Nanobody mutations against a fish ubiquitin-like domain

The binder covers a face of beta strands and neighbouring loops, where hydrophobic side chains lie beside lysines and an arginine. This surface belongs to a ubiquitin-like domain-containing protein from the fish order Cyprinodontiformes, and the binder is a nanobody of 116 residues. All structures and binding outcomes here are computed predictions, and none comes from an assay.

Target sequence: MGRIYQVVVLVTGLDGQKITIDLCDNEKDMQRITVLELKQKIVGRIPGIPAGRTISDMKLIFGNKRLEADDTRLCEYGVIHKSSIHMVISLDGGPSL

Starting nanobody: QVQLQESGGGLVQPGGSLRLSCAASGDVDSIVVVGWYRQSPGKQRELVATIELFGDTYHVYSVKGRFTISRENAKNAWYLQMNSLKPEDTGVYYCHAYDQQLRESWGQGTQVTVSS

Predicted complex (target, then binder):
Amino acid sequence: MGRIYQVVVLVTGLDGQKITIDLCDNEKDMQRITVLELKQKIVGRIPGIPAGRTISDMKLIFGNKRLEADDTRLCEYGVIHKSSIHMVISLDGGPSL
Amino acid sequence: QVQLQESGGGLVQPGGSLRLSCAASGDVDSIVVVGWYRQSPGKQRELVATIELFGDTYHVYSVKGRFTISRENAKNAWYLQMNSLKPEDTGVYYCHAYDQQLRESWGQGTQVTVSS
Repeated sequence: MGRIYQVVVLVTGLDGQKITIDLCDNEKDMQRITVLELKQKIVGRIPGIPAGRTISDMKLIFGNKRLEADDTRLCEYGVIHKSSIHMVISLDGGPSL
Repeated sequence: QVQLQESGGGLVQPGGSLRLSCAASGDVDSIVVVGWYRQSPGKQRELVATIELFGDTYHVYSVKGRFTISRENAKNAWYLQMNSLKPEDTGVYYCHAYDQQLRESWGQGTQVTVSS
């Protein structure tokens, strides 16, 4: 078992709460983890999110890039151990609904 | 580091409008999320609205449809347009930013008073 690979997620709209997400324990898996898998690991860690809300409403930003494609690997965006990620929750319909 | 300065607060009657401005200086290219927070007398500071780097916004339910957050890219400024103001909107309004490293910056606040 190698190191625990982690990212830090800031949840916008929850008063700036930062959560550390454990991703995996080896480099091979770190090179394979997708945006969708990260979203799945975040679900249930965020206080105030109603049960049953879809993770498709979750928008993630790393650096100056939006992590848009759920099946794309995190490493393709340059995400590494201890990367900082902003999460924007559109549960209240965002600007236009 | 990023420095933020608010302006545009004041006294207004119920049903009126105000536009708050937030000007940024310093490392403005590192900003990812800007938000407006408010603190009413005797209450905790609360989120009002946010806008992120790509233009997506979030407004809390109590202001949705009345307040609009926006960004002026060429001027490193953000706005909160406040329409149909109510006495419960009274408070000190703060501009806030998160950067790419999740570091925070706060303005000093601007007073909004909605008197009946």

Numbering runs sequentially along each chain, without an antibody scheme. Mutations are always in the nanobody, and CDR1 to CDR3 are its binding loops. Each mutant is compared with the parent sequence, meaning the best design so far.

1. What follows from p.Phe54Glu + p.Thr57Glu in CDR2? Phe54 rests against target Ile61, Lys65 and Arg66, while Thr57 has no lasting contact. Prediction: the mutant underperforms in silico by a wide margin and is dropped. No reliable bound arrangement emerges. Glutamate may be a poor substitute for a ring that covers hydrophobic surface, even near positive charges, but the two mutations cannot be separated.

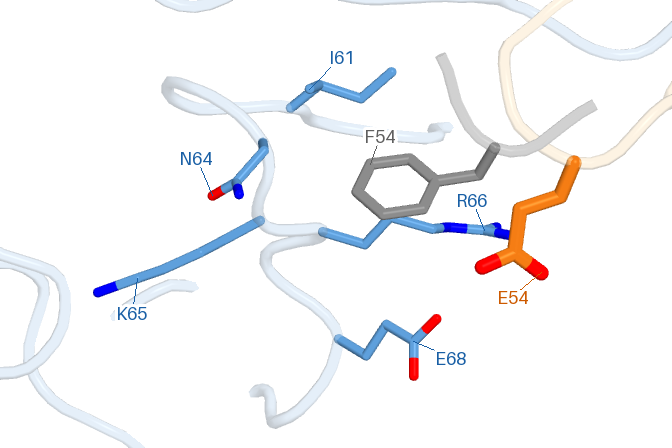
The p.Phe54Glu site with target Ile61, Lys65 and Arg66, showing the old side chain in gray, the new in orange and target residues in blue. Dashes in these pictures mark polar contacts in a single prediction; a bond that most other predictions lack is treated as absent in the text.

2. How does p.Val33Ile + p.Gln100Arg fare? Val33 in CDR1 touches target His86, and Gln100 in CDR3 lies against target Gly63. Prediction: this pair underperforms in silico and is discarded. Its placement on the target is uncertain, so contacts offer no explanation, although both new side chains need more room.

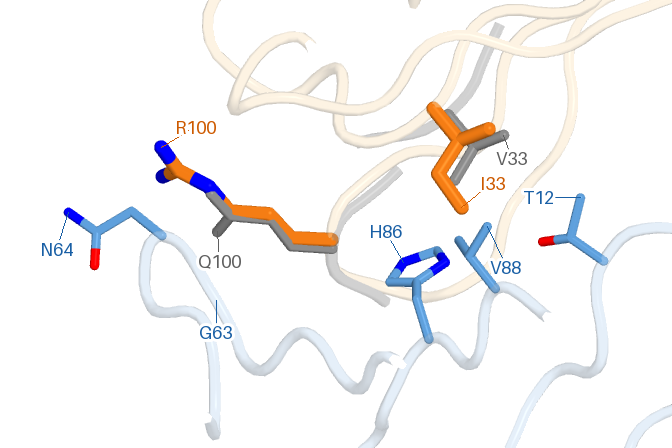
The p.Val33Ile and p.Gln100Arg sites with target Gly63, His86 and Val88.

3. Does side-chain branching matter in p.Leu102Ile? This CDR3 leucine meets target Leu10, Lys18, Ser84 and His86, and hydrogen-bonds through the backbone to Lys18. Prediction: the mutant outperforms in silico and becomes the parent sequence. Ile102 touches target Leu10, Lys18 and Ser84, so added contacts do not explain the gain. Isoleucine has the same size but branches nearer the backbone, which may suit an extended chain beside the target's strands.

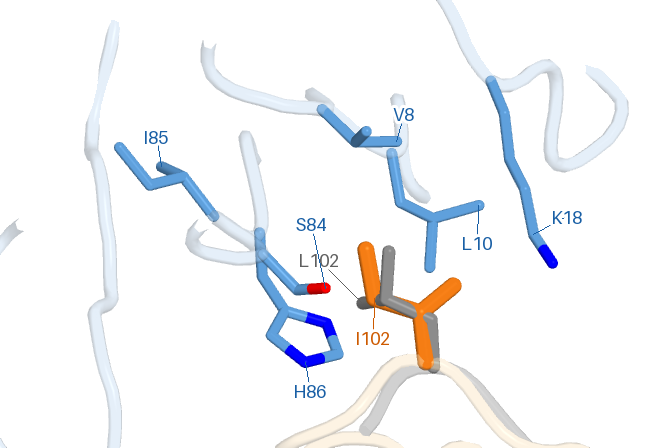
The p.Leu102Ile site with target Leu10, Lys18, Ser84 and His86.

4. What does a negative charge do in p.Gln101Glu? Gln101 in CDR3 only grazes target Ser84. Prediction: the mutant matches the parent sequence in silico and is not kept. Glu101 grazes the same serine, and binder Tyr58 picks up target Leu91. Position 101 probably lies too near the edge for this charge to matter much.

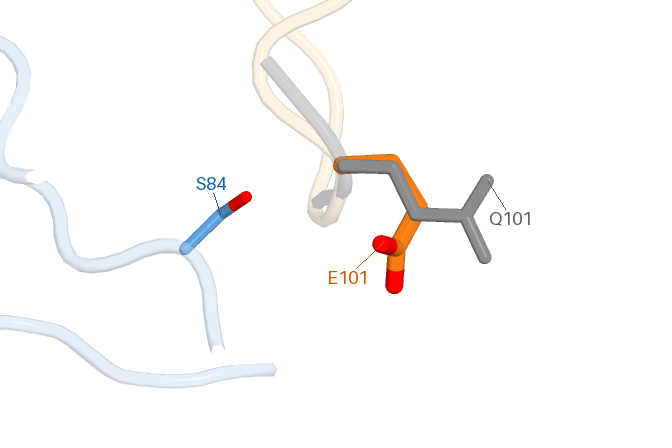
The p.Gln101Glu site with target Ser84.

5. What is the effect of p.His59Ile? His59 in CDR2 has no persistent partner on the target. Prediction: performance in silico is essentially unchanged, and the parent sequence stays. Ile59 also lacks a steady contact, so its hydrophobic side chain apparently finds nothing to cover.

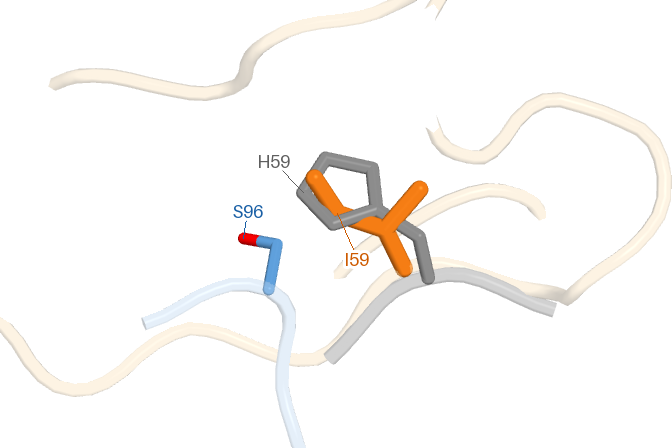
The p.His59Ile site with target Ser96.

6. What happens when p.Tyr58Val removes an aromatic ring from CDR2? In the parent sequence, Tyr58 leans on target Gly13. Prediction: the two designs are about level in silico, so the mutation is left behind. Val58 merely brushes target Ile89, suggesting that the ring contributes little here.

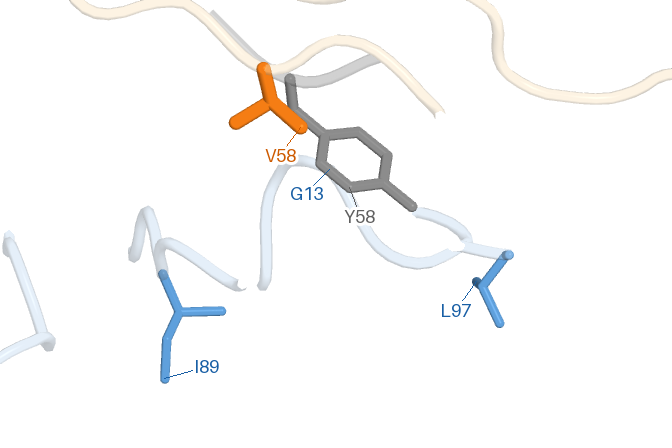
The p.Tyr58Val site with target Gly13 and Ile89.

7. How does p.Glu52Asp + p.Tyr58Gln + p.Gln100Arg compare? Glu52 in CDR2 touches target Ile61 and Val88 and forms a salt bridge with Arg66. Tyr58 meets target Gly13, and Gln100 meets target Gly63. Prediction: the mutant heavily underperforms in silico and is set aside. Asp52 still touches target Ile61 but pairs with Lys59, leaving Arg66 and Val88. Gln58 hydrogen-bonds to the target's Ile89 backbone, Arg100 stays against Gly63, and binder Thr50 loses target Thr12. Aspartate's shorter reach could matter, but any of the three may be responsible.

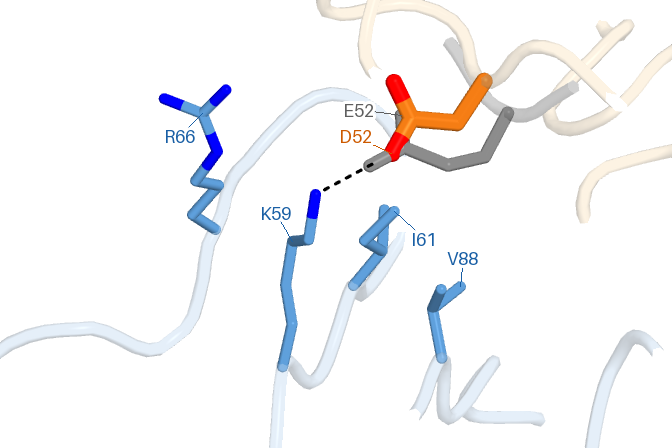
The p.Glu52Asp site with target Lys59, Ile61, Arg66 and Val88.

8. What does p.Gln100Arg do alone? The original glutamine sits against target Gly63. Prediction: it underperforms severely in silico, and the parent sequence stands. Arg100 touches the same glycine, so contacts do not account for the drop. In this sequence background, arginine is enough to incur a large penalty and may have contributed to mutants 2 and 7.

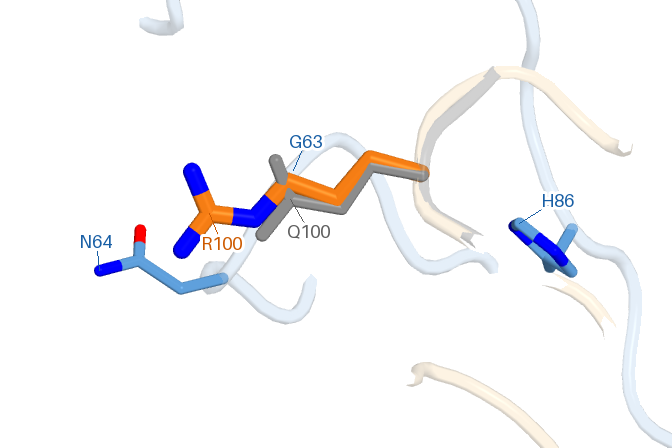
The p.Gln100Arg site with target Gly63, Asn64 and His86.

9. What comes of p.Val32Phe + p.Val33Asp + p.Tyr98Ser? Both CDR1 valines touch target His86, and Val32 also reaches Ile61. Tyr98 in CDR3 covers target Leu10 and His86. Prediction: the combination greatly underperforms in silico and is dropped. The complex cannot be modelled with confidence. A bulky ring and a charge in place of small hydrophobic residues could disrupt the fit around target His86, though no mutation is isolated.

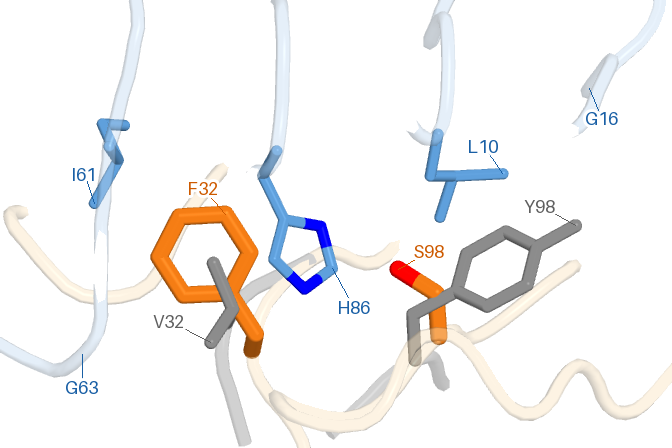
The p.Val32Phe and p.Tyr98Ser sites with target Leu10, Ile61 and His86.

10. Where does p.His59Ile + p.Tyr98Ser + p.Gln100Arg lead? His59 has no regular contact, Tyr98 lies over target Leu10 and His86, and Gln100 adjoins target Gly63. Prediction: this mutant outperforms in silico, and all three mutations enter the parent sequence. Ser98 touches and hydrogen-bonds to target His86, Ile59 skims Leu91, and Arg100 remains by Gly63. Binder Tyr58 gains target Ile89 and binder Glu104 gains target Leu10, while Thr50 and Glu52 lose target Thr12 and Val88, respectively. A small hydroxyl side chain may let CDR3 settle differently, but serine is not tested alone. Arginine's effect evidently depends on the surrounding sequence.

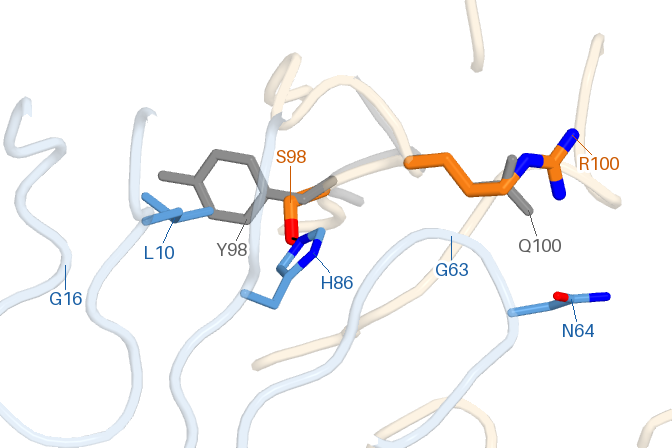
The p.Tyr98Ser and p.Gln100Arg sites with target Leu10, Gly63 and His86.

11. What does trimming one carbon do in p.Ile102Val? Ile102 now touches target Val8, Leu10, Lys18, Ser84 and His86, with a backbone hydrogen bond to Lys18. Prediction: valine underperforms sharply in silico, so isoleucine stays. Val102 keeps the hydrogen bond but no longer reaches target Val8 or His86. It probably underfills the site despite sharing isoleucine's branching.

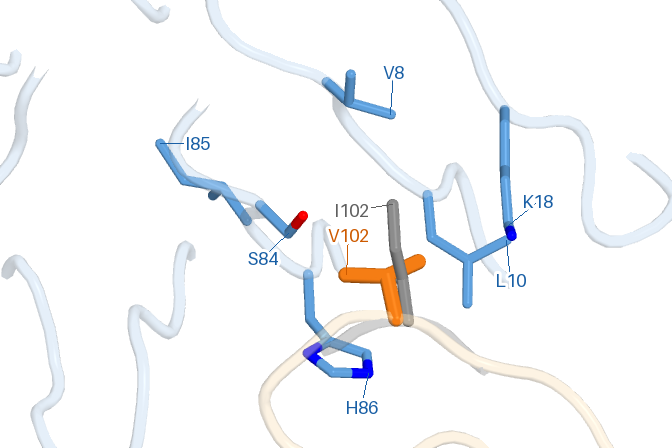
The p.Ile102Val site with target Val8, Leu10, Lys18 and His86.

12. How do p.Tyr58Gln + p.Gln101Glu behave together? Tyr58 now rests on target Ile89 and Leu91, while Gln101 lightly touches target Ser84. Prediction: the pair outperforms in silico and is carried forward. Gln58 lies along target Ser90 and Leu91 and hydrogen-bonds to the Leu91 backbone. Glu101 remains marginal, and framework Tyr37 gains a hydrogen bond to the target's Gly13 backbone. An amide suits exposed backbone, making Gln58 a plausible contributor, but Glu101 was neutral only in an earlier background and may share the credit.

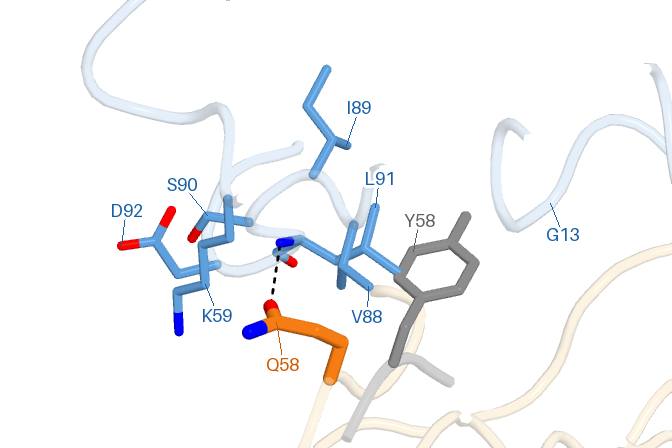
The p.Tyr58Gln site with target Ile89, Ser90 and Leu91.

13. What does a ring do in p.Ile102Phe? Isoleucine spans target Val8, Leu10, Lys18, Ser84 and His86 and makes its backbone bond to Lys18. Prediction: the mutant underperforms in silico by a large margin and is not retained. Phe102 additionally reaches target Val9 and Ile85, but the hydrogen bond disappears. Binder Ser98 stops pressing against target His86, and binder Glu104 leaves target Leu10. The ring seems to push CDR3 out of position even while touching more of the target.

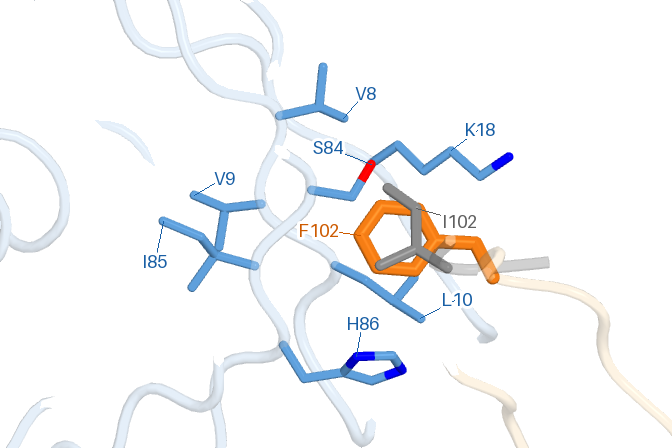
The p.Ile102Phe site with target Val8, Val9, Leu10, Lys18 and Ile85.

14. What about p.Val33Ile by itself? Val33 sits against target His86. Prediction: the mutant performs comparably in silico, and the parent sequence is kept. Ile33 touches the same histidine, so the extra carbon appears to fit without adding anything useful.

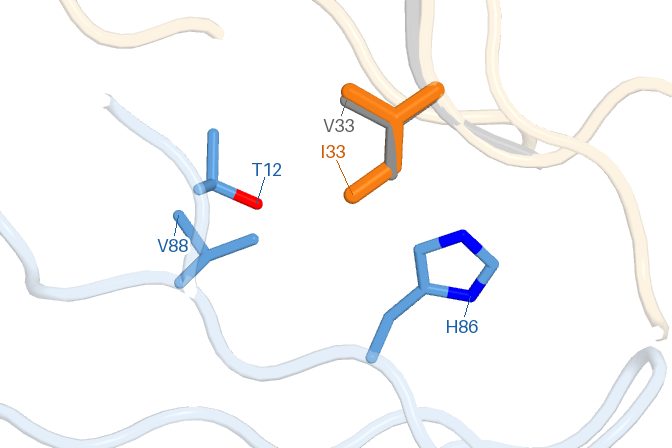
The p.Val33Ile site with target Thr12, His86 and Val88.

15. How does p.Ile102Val fare in the current parent sequence? Ile102 has the same partners, target Val8, Leu10, Lys18, Ser84 and His86. Prediction: valine again underperforms in silico, though less steeply, and is discarded. It retains target His86 and the backbone bond to Lys18 but misses Val8, while binder Asp56 loses its salt bridge to target Lys59. Both valine mutants lack the Val8 contact, consistent with a side chain that is too short.

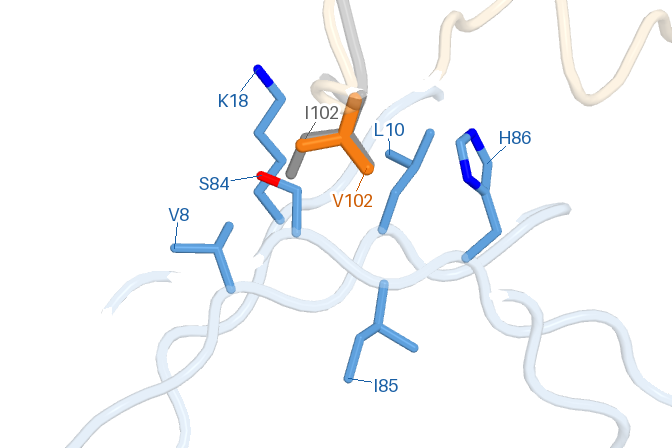
The p.Ile102Val site with target Val8, Leu10, Ser84 and His86.

16. What results from p.Arg100Met + p.Ile102Phe? Arg100 borders target Gly63, and Ile102 occupies its site among target Val8, Leu10, Lys18, Ser84 and His86. Prediction: the double mutant strongly underperforms in silico and is dropped. Met100 adds target Asn64. Phe102 again reaches target Val9 and Ile85 but loses the Lys18 hydrogen bond, and binder Ser98 and Glu104 loosen as before. Mutant 13 suggests that phenylalanine is enough to explain this.

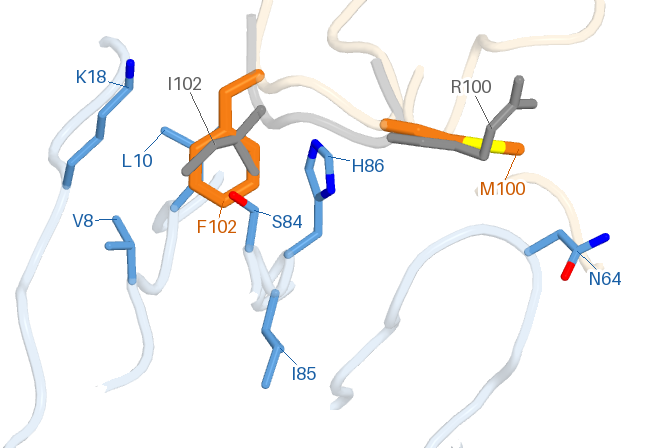
The p.Arg100Met and p.Ile102Phe sites with target Leu10, Lys18, Asn64 and His86.

17. What happens with p.Asp99Arg + p.Arg100Glu + p.Ile102Leu in CDR3? Asp99 makes a backbone hydrogen bond with target His86, Arg100 touches Gly63, and Ile102 sits between target Val8, Leu10, Lys18, Ser84 and His86. Prediction: the mutant underperforms drastically in silico, leaving the parent sequence in place. Arg99 and Leu102 preserve the earlier contacts, but Glu100 leaves target Gly63 and only skims His86. Binder Ser98 no longer presses against target His86, while binder Val33 gains target Val88. The two charge reversals may unsettle the loop, although leucine, outperformed by isoleucine earlier, could also contribute.

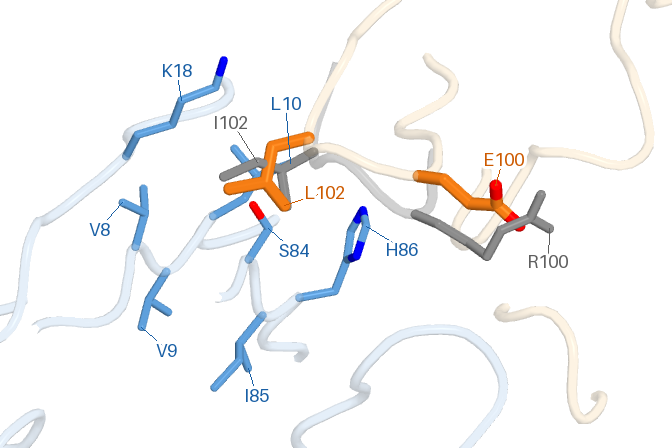
The p.Arg100Glu and p.Ile102Leu sites with target Leu10, Lys18, Ser84 and His86.

18. What is the effect of p.Arg100Met + p.Glu101Asp? Arg100 contacts target Gly63, and Glu101 just brushes target Ser84. Prediction: the mutant ties with the parent sequence in silico and is not adopted. Met100 touches target Gly63 and Asn64, while Asp101 stays peripheral. A positive charge at position 100 therefore seems dispensable here.

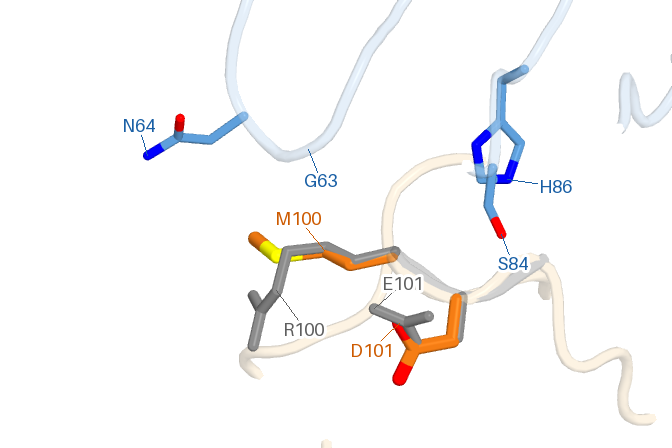
The p.Arg100Met and p.Glu101Asp sites with target Gly63, Asn64 and Ser84.

The best design overall is mutant 12, which carries p.Tyr58Gln + p.His59Ile + p.Tyr98Ser + p.Gln100Arg + p.Gln101Glu + p.Leu102Ile. It far outperforms the starting nanobody in silico, and its interface is modelled with confidence.

Final nanobody: QVQLQESGGGLVQPGGSLRLSCAASGDVDSIVVVGWYRQSPGKQRELVATIELFGDTQIVYSVKGRFTISRENAKNAWYLQMNSLKPEDTGVYYCHASDREIRESWGQGTQVTVSS

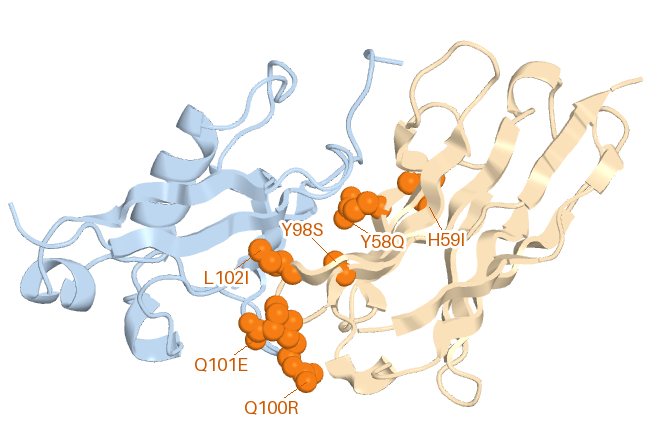
The whole final complex, with the target in pale blue, the binder in pale orange and side chains that differ from the start as orange spheres.

Against this target, the predictions most clearly favor isoleucine at binder position 102, filling the site around target Val8, Leu10 and Lys18 while keeping a backbone hydrogen bond. Valine appears too small and phenylalanine too bulky. Around target His86, they favor compact hydrophobic residues at 32 and 33, together with hydrogen bonds from Ser98 and the backbone of Asp99.

In CDR2, the favored design keeps Phe54 over target Ile61, with Glu52 paired to target Arg66 and Asp56 to both Lys59 and Arg66. Gln58 bonds to the target's Leu91 backbone. The framework contributes too: Tyr37 and Leu47 meet target Gly13, Arg45 pairs with target Asp15, and Tyr61 lies along the target's tail.

Positions 59 and 101 look tolerant, whereas position 100 depends on context, with arginine favored only alongside Ser98 and Ile59. On the weaker evidence of combined mutations, the predictions discourage replacing Phe54 with an acid, shortening Glu52, putting a ring at 32 or a charge at 33, and reversing the charges at 99 and 100.